# Side-chain mutations in an antibody Fv designed against a bacterial lyase

The target was a bacterial DNA-(apurinic or apyrimidinic site) lyase.

Target sequence: MGPEPLSVDFTADYLHDALCGSKRSVKTALMDSRIVVGVGNIYANEALFHCGIAPQRPAGALSREEWKRVTESVIRVLQQAIRKGGTTLNDFRNGLGEPGFFQADLAVYDQEEQPCRRCGRPICRVVLQGRSTFYCPVCQK

Starting Fv, numbered sequentially along each chain: VH: QVQLQQPGSELVRPGASVKLSCKASGYGVILIGIHWVKQRPGQGLEWIGNIYAEYGRINYNEKFKRKATLTVDTSSNTAYMELSSLTSEDSAVYFCTVLQFSYWGQGTSVTVSS VL: DVVMTQTPLSLPVSLGDQASISCRSSQSLLGKSGKTYLHWYLQKPGQSPKLLIYKVSNRFSGVPDRFSGSGSGTDFTLKISRVEAEDLGVYFCSQQRGIEVTFGGGTKLEIK

Folding the sequences together gives this model.
């Protein structure tokens, strides 16, 4: 099992070293509990939007600076999910497989064709490793 | 749970401007999209626009582009809508709302009177 | 511009009656994902609107099962199986496909 996102062991250096040479998408790698525990499909999508990283990118191709952006974004998204509507860590986990969570005010997840909050372009959907993946094709590279 | 506080009423003169506030608790206003809606007495609802302060994006209904200006002050956790060049047609209740219109403020009743 | 048309404008009922409210859009509200961005709200006197039904037929948290929504494309219906006093007020539909949001003109549910 990998570290939890709020632990001192969850760092950009850790991710860069653990995923060096990996051909898996960065989104798939973030959902692997051997890499990091507690990041589900909804919040992997949200974290990659907030840091501007395309979910399809091979994890081994991310630079150390890009991993810094990813780790900071994962931590930020988790902390804010806990605070939305006065939620707890259990509520964060309840969002992991619950499609149609209307009140969550999500930026990209389940927002296909809706305008991107940053640039206004339609949000795209692709399937990665059998899971729906949502992203802004302009804001995420 | 998010709560939105709006002042109950504003009495303003024709031709003046008014700046309506929407103070949030439970969420930072920079982290959520904030919508504004107008309701004249006995009439339906009109969407004015929204602001996503985190991303620097503001969208206006074309009807209100020359009337409304949306801003956010993160230090006071408050969203604002300024209405300019007020006329009697601007007399209405103005709501702020968040989380895809699932939570609403109580509304501010603006009366434009000489 | 998507125009939302509600009928009737006023719907007098007796408590316990079934009520049915119609909403029609000038354009299809069906998105590419198969989702339809049509929602229903209730505004009680002196209060702000409250969400009842989202995406045609999904009841919002805490909404009683006597409320149901249906429809597709451009024609949508909100039904109340047995009207209670707390259900009285003005009902609005809305469309939220894309950036702009428009609301129907409202239907007042009131006692005969």
């Amino acid at each position: 099992m990998g570290p939890e996102p709020l632990s001192v062991d969850f760092t950009a250096d850790y991710l860069h070293d653990a995923l060096c040479g990996s051909k898996r998408s960065v989104k798939t790698a973030l959902m692997d509990s051997r890499i990091v525990v507690g990041v589900g499909n909804i919040y992997a999508n949200e974290a990659l939007f907030h840091c501007g990283i395309a979910p399809q990118r091979p994890a081994g191709a991310l630079s150390r600076e890009e991993w810094k952006r990813v780790t900071e974004s994962v931590i930020r998204v988790l902390q804010q999910a806990i605070r939305k509507g006065g939620t707890t860590l259990n509520d964060f986990r309840n969002g992991l497989g619950e499609p149609g969570f209307f009140q969550a005010d999500l930026a990209v997840y389940d927002q296909e064709e809706q305008p991107c909050r940053r640039c206004g372009r339609p949000i795209c959907r692709v399937v990665l490793q059998g899971r729906s993946t949502f992203y802004c094709p302009v804001c995420q590279k | 749970q998010v709560q939105l506080q709006q002042p109950g009423s504003e009495l303003v003169r024709p031709g003046a401007s008014v700046k309506l506030s929407c103070k949030a608790s439970g969420y930072g206003v920079i982290l959520i999209g904030i919508h504004w809606v107008k309701q004249r007495p006995g009439q339906g609802l009109e969407w004015i626009g929204n602001i996503y302060a985190e991303y620097g994006r503001i969208n206006y209904n074309e009807k209100f582009k020359r009337k409304a200006t949306l801003t956010v002050d993160t230090s006071s956790n408050t969203a604002y809508m300024e209405l300019s060049s007020l006329t009697s047609e601007d007399s209405a209740v103005y709501f702020c709302t968040v989380l895809q219109f699932s939570y609403w403020g109580q509304g501010t009743s603006v009366t434009v009177s000489s | 511009d998507v125009v939302m048309t509600q009928t009737p404008l006023s719907l007098p009922v007796s408590l316990g009656d079934q009520a049915s409210i119609s909403c029609r859009s000038s354009q299809s509200l069906l998105g590419k994902s198969g989702k339809t961005y049509l929602h229903w709200y209730l505004q009680k006197p002196g209060q702000s609107p409250k969400l009842l039904i989202y995406k045609v037929s999904n009841r919002f948290s805490g909404v009683p099962d006597r409320f149901s929504g249906s429809g597709s494309g451009t024609d949508f219906t909100l039904k109340i199986s047995r009207v209670e006093a707390e259900d009285l007020g003005v009902y609005f539909c809305s469309q939220q496909r894309g950036i702009e949001v428009t609301f129907g003109g409202g239907t007042k549910l009131e006692i005969k």

All structures and outcomes below are computed predictions, not experimental measurements.

## 1. VL His39Leu

The first step placed leucine at VL His39, which packed against Phe102 in a helix of the target. Predicted affinity was severely compromised. No reliable pose was obtained, so the cause remained uncertain, although a branched aliphatic side chain may have fitted poorly where a flat, polar ring had sat.

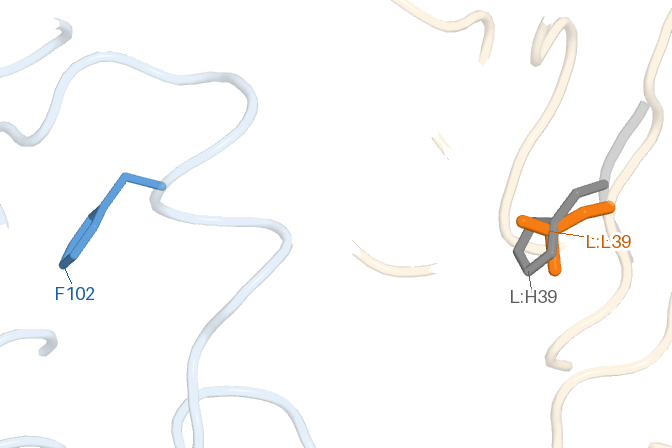
VL His39Leu beside target Phe102, with the old side chain in gray, the new one in orange and target residues in blue. Only one of the repeated predictions is pictured each time, with dashes for its possible hydrogen bonds; the text follows the consensus of the predictions, so the two can differ.

## 2. VL Gly31Glu

VL Gly31, in CDR-L1, only grazed target Glu113. In the model, glutamate here seemed highly unfavorable to binding. The variant could not be placed on the target with confidence. Repulsion from the acidic target pair Glu112 and Glu113 was a plausible cause, as was the loss of glycine's backbone freedom.

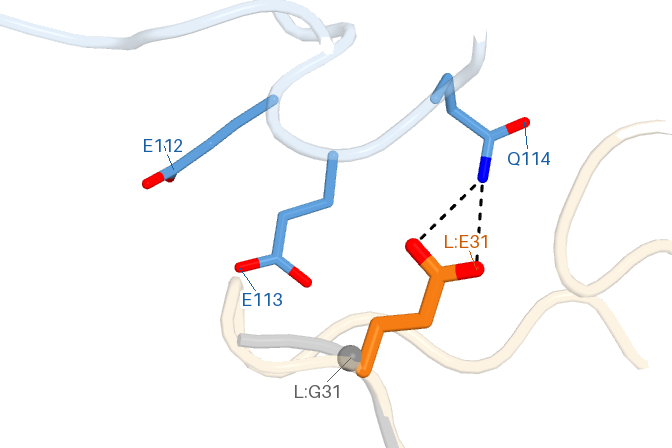
VL Gly31Glu with target Glu112, Glu113 and Gln114.

## 3. VL Ser33Lys

VL Ser33, in the same loop, rested against target Glu112. The lysine variant was predicted to bind far worse. Its position on the target was unresolved, leaving no contacts to interpret. A positive charge might have complemented the nearby glutamates, but the long side chain perhaps lacked room.

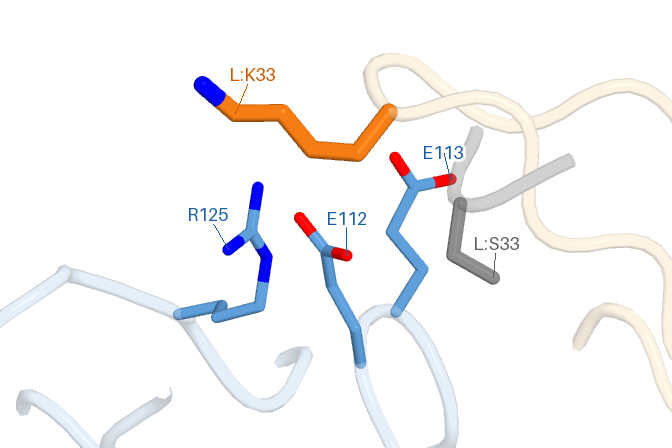
VL Ser33Lys with target Glu112, Glu113 and Arg125.

## 4. VH Gln100Leu

VH Gln100, in CDR-H3, lay against target Phe102. Its replacement by leucine was expected to weaken the complex. Again no dependable pose emerged. Leucine branches closer to the backbone and has no polar tip, so the site may have preferred a longer side chain able to form hydrogen bonds.

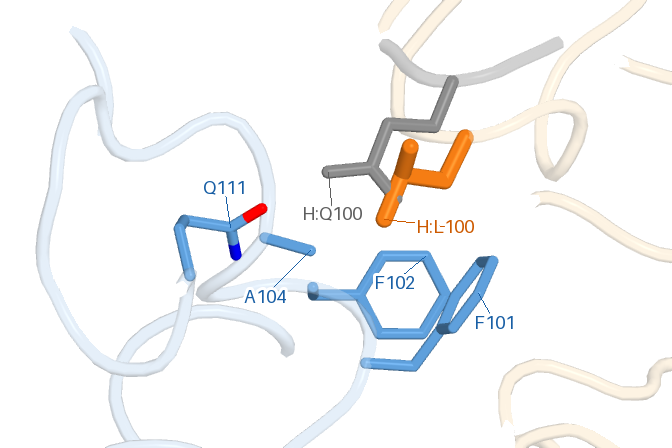
VH Gln100Leu with target Phe101, Phe102, Ala104 and Gln111.

## 5. VL Gly98Val

The backbone of VL Gly98, in CDR-L3, formed a hydrogen bond with Gln114 on a target strand. With valine substituted, modelled binding dropped sharply. There was no trustworthy structure to inspect, but a β-branched residue could have crowded this close approach or disfavored the required loop conformation.

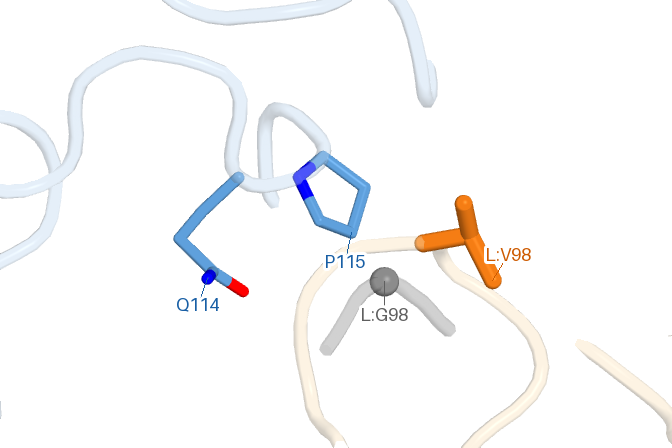
VL Gly98Val with target Gln114 and Pro115.

## 6. VL Ile99Arg

The adjacent VL Ile99 packed on target Pro115 and was changed to arginine. Against the best design so far, still the starting Fv, this variant was predicted to be much the weaker binder. It yielded no well-defined pose. A charged, flexible side chain was probably a poor substitute for isoleucine against the nonpolar proline ring.

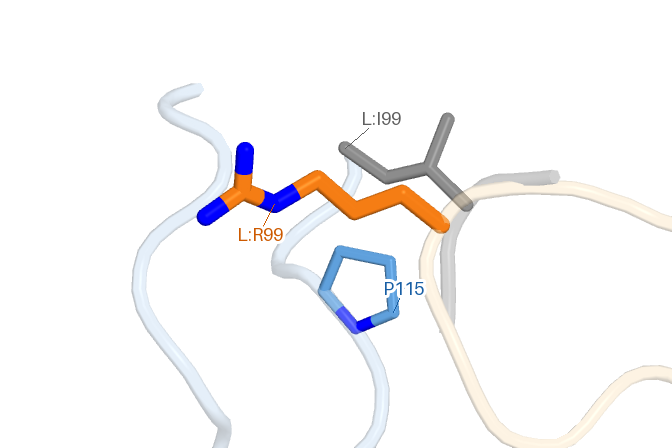
VL Ile99Arg with target Pro115.

## 7. VH Gly28Asp

VH Gly28, in CDR-H1, had no persistent contact with the target. With aspartate in its place, predicted affinity improved, and the mutation was carried forward. VH Asp28 just reached target Arg83, while VH Leu99 gained packing against target Gln103. Charge complementarity may have helped, although such a marginal contact did not fully explain the gain.

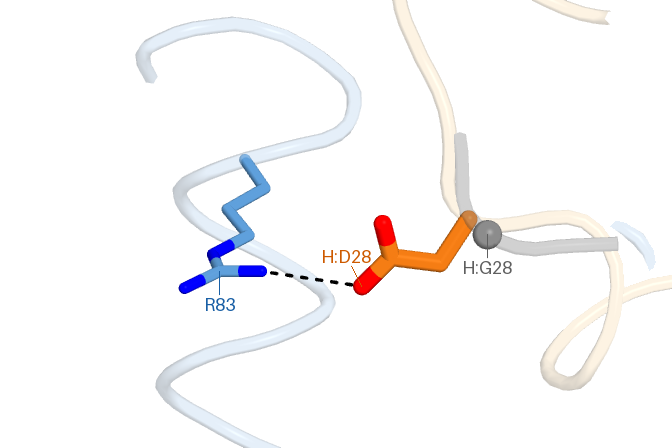
VH Gly28Asp with target Arg83.

## 8. VH Tyr103His

VH Tyr103, in CDR-H3, was hydrogen-bonded to target Gln103. Histidine, when introduced into the best design so far, appeared in the model to be unfavorable to binding and was not retained.

The smaller ring kept no stable target contact. VH Tyr55 also lost its packing on target His50, while target Phe102 lost its backbone hydrogen bond with VH Gln100 and its packing with VL His39. The reach of tyrosine may therefore have helped to seat the wider interface.

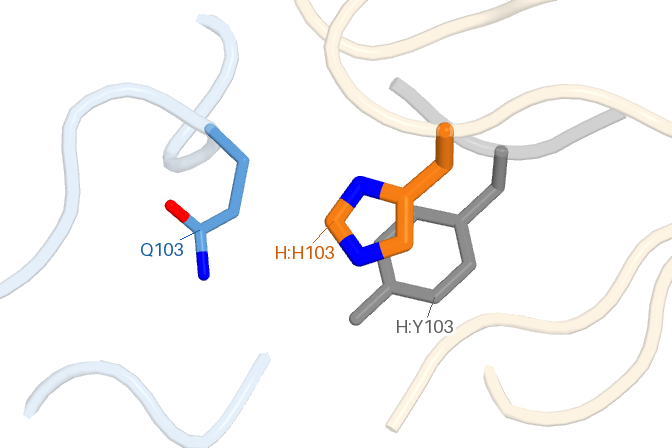
VH Tyr103His with target Gln103.

## 9. VL Lys35Thr

VL Lys35, in CDR-L1, formed a salt bridge with Asp110 in a target loop. The threonine variant was computed to bind worse and was set aside.

VL Thr35 scarcely reached the aspartate. Contacts shifted elsewhere: VL Ser33 gained a hydrogen bond to target Glu112, for example, whereas VH Arg57 lost its packing on target Cys119. The gains apparently could not compensate for removing a long, positive side chain from an acidic patch.

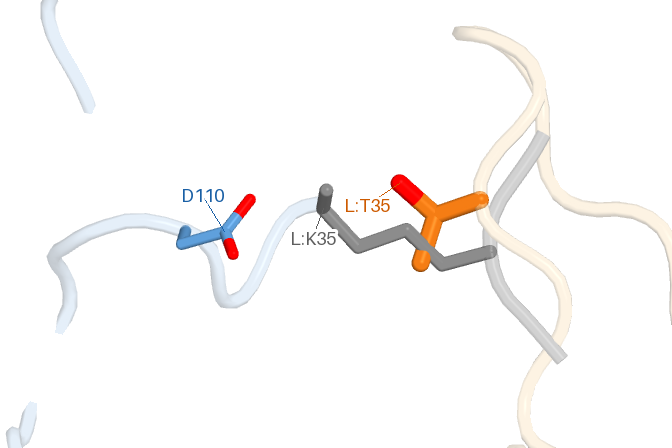
VL Lys35Thr with target Asp110.

## 10. VL Tyr54Pro

The framework residue VL Tyr54 packed against target Phe102. Proline at this position was expected to weaken the complex, and the best design so far stood.

VL Pro54 made no lasting target contact, and VH Gln100 lost both its packing and its hydrogen bond with target Phe102, although CDR-H1 gained some packing. The likely cost was the missing aromatic surface, possibly compounded by proline's constraint on the backbone.

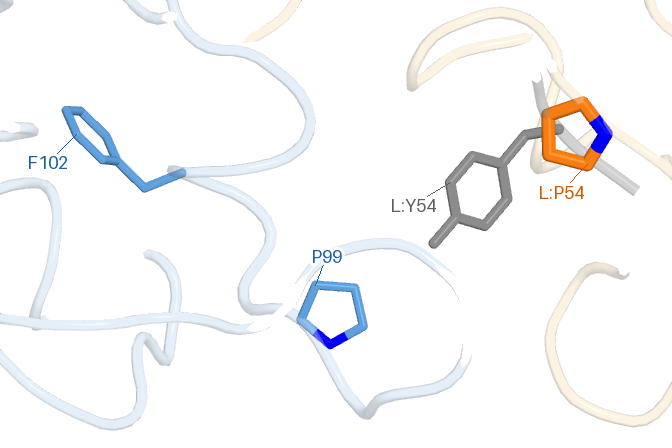
VL Tyr54Pro with target Pro99 and Phe102.

## 11. VH Leu99Gly

VH Leu99, in CDR-H3, packed on target Gln103 and Asp105. When it was reduced to glycine, modelled binding rose, and the mutation was kept alongside VH Gly28Asp.

VH Gly99 only brushed target Phe101, Ala104 and Asp105, but VH Val2, Tyr27 and Ile32 all gained packing on target Phe101. Meanwhile, VH Gln100 lost its contacts with target Phe102, and VH Tyr55 its packing on target His50. Removing the side chain probably made room for the Phe101 ring to settle among hydrophobic VH residues.

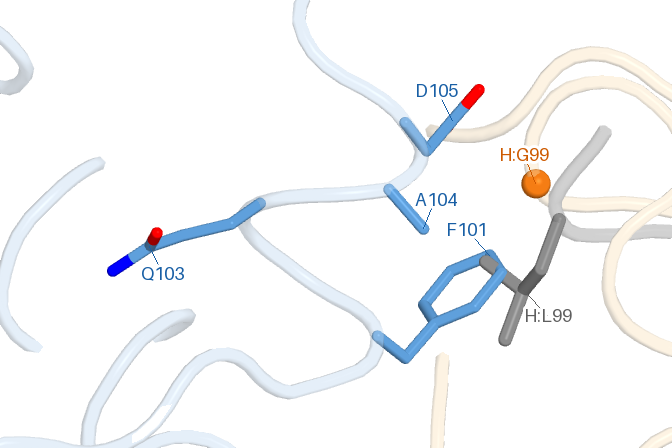
VH Leu99Gly with target Phe101, Gln103, Ala104 and Asp105.

## 12. VH Gln100Lys

In the rearranged interface, VH Gln100 was hydrogen-bonded to target Gln111. Compared with the best design so far, the lysine variant was predicted to be the stronger binder, and it was adopted.

VH Lys100 formed a hydrogen bond to the backbone of target Leu106 and packed on target Gln111, while the backbone of VL Arg97 gained a hydrogen bond to target Gln114. These gains apparently outweighed the like charge of nearby target Arg117. A need for a long hydrogen-bond donor would also fit the leucine result in step 4, although that was obtained in a different background.

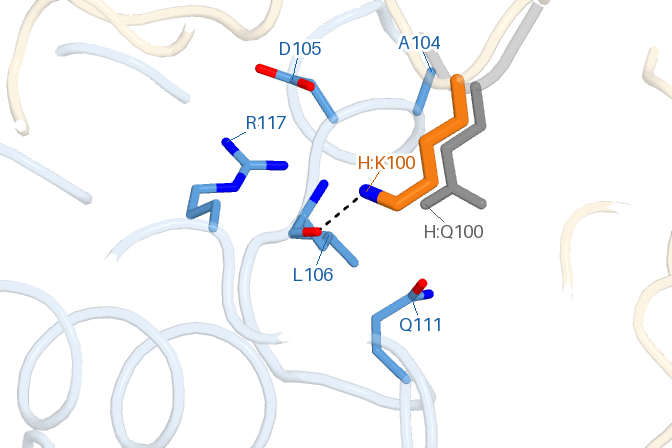
VH Gln100Lys with target Ala104, Asp105, Leu106, Gln111 and Arg117.

## 13. VH Gly99Thr

VH Gly99, lightly touching target Phe101, Ala104 and Asp105, was next exchanged for threonine. Predicted affinity was compromised, so glycine remained.

VH Thr99 and Ile32 both packed on target Asp105, but VH Lys100 lost its packing on target Gln111, and VL Lys55 its hydrogen bond to the backbone of target Asp110. As with leucine, a side chain here seemed to add local contact at the expense of the surrounding fit.

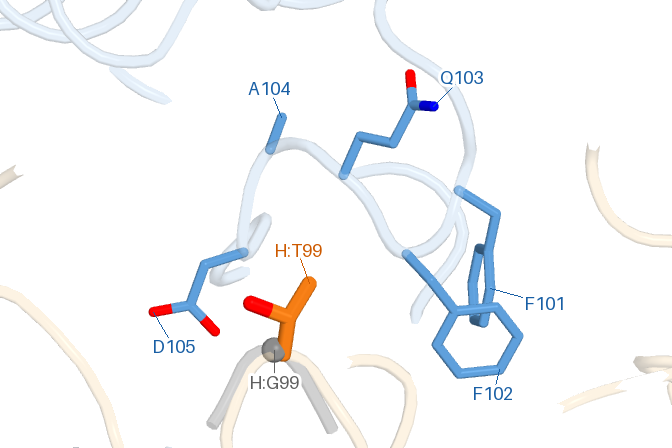
VH Gly99Thr with target Phe101, Phe102, Gln103, Ala104 and Asp105.

## 14. VL Ser33Ala

VL Ser33 now packed on target Glu112 and Glu113, and was hydrogen-bonded to the latter through both backbone and side chain. In the model, alanine seemed essentially inconsequential for binding, and serine was kept.

VL Ala33 preserved the backbone hydrogen bond and the packing on target Glu112, although VL Lys55 lost its hydrogen bond to the backbone of target Asp110. Together with the lysine result, this suggested that small size mattered more than the hydroxyl.

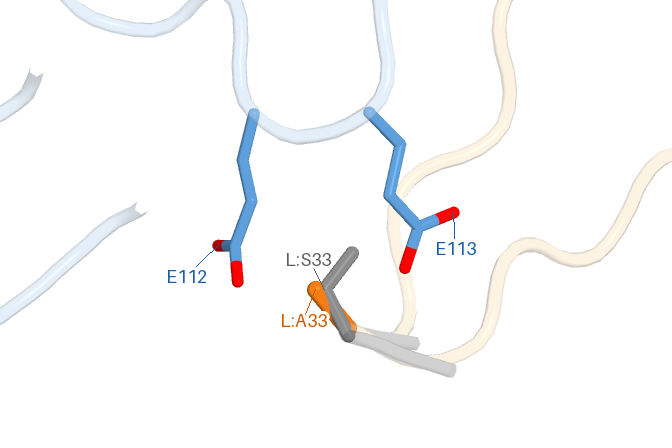
VL Ser33Ala with target Glu112 and Glu113.

## The final design and the preferences of the target

The best design overall, from step 12, carried VH Gly28Asp + Leu99Gly + Gln100Lys. It was predicted to bind far better than the starting Fv, with moderate confidence in the modelled interface.

Final sequence: VH: QVQLQQPGSELVRPGASVKLSCKASGYDVILIGIHWVKQRPGQGLEWIGNIYAEYGRINYNEKFKRKATLTVDTSSNTAYMELSSLTSEDSAVYFCTVGKFSYWGQGTSVTVSS VL: DVVMTQTPLSLPVSLGDQASISCRSSQSLLGKSGKTYLHWYLQKPGQSPKLLIYKVSNRFSGVPDRFSGSGSGTDFTLKISRVEAEDLGVYFCSQQRGIEVTFGGGTKLEIK

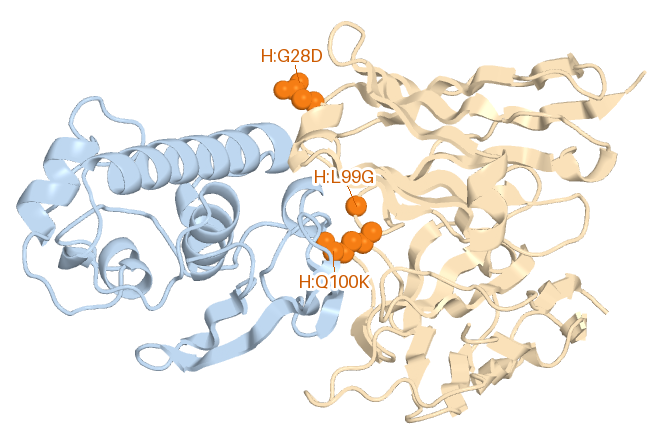
The whole final complex, with the target in pale blue, the binder in pale orange and side chains differing from the start as orange spheres.

On the VH side, the predictions favored hydrophobic packing around target Phe101, supplied by VH Val2, Tyr27, Ile32, Val98 and Tyr103, with glycine at VH 99 apparently leaving space. They also favored a long hydrogen-bond donor at VH 100, reaching the backbone of target Leu106, and aspartate at VH 28. In CDR-H2, VH Glu54 paired with target Arg76, and VH Tyr52, Tyr55 and Arg57 covered the target loop from Arg117 to Cys119, although these positions were never varied.

On the VL side, the predictions favored positive charge facing target Asp110 and Glu112, provided by VL Lys35 and the unvaried VL Lys55. Backbone hydrogen bonds from CDR-L1 and CDR-L3 engaged target Glu113 and Gln114, and this close approach appeared to require glycine at VL 31 and 98, a small residue at VL 33, and a nonpolar one at VL 99 against target Pro115.

The predictions argued against adding bulk at those glycines or at VH 99, placing lysine at VL 33 or arginine at VL 99, and removing the polar group at VH 100 or the charge at VL 35. The tested replacements of VH Tyr103, VL His39 and VL Tyr54 were also disfavored, although the latter two were not among the final interface contacts.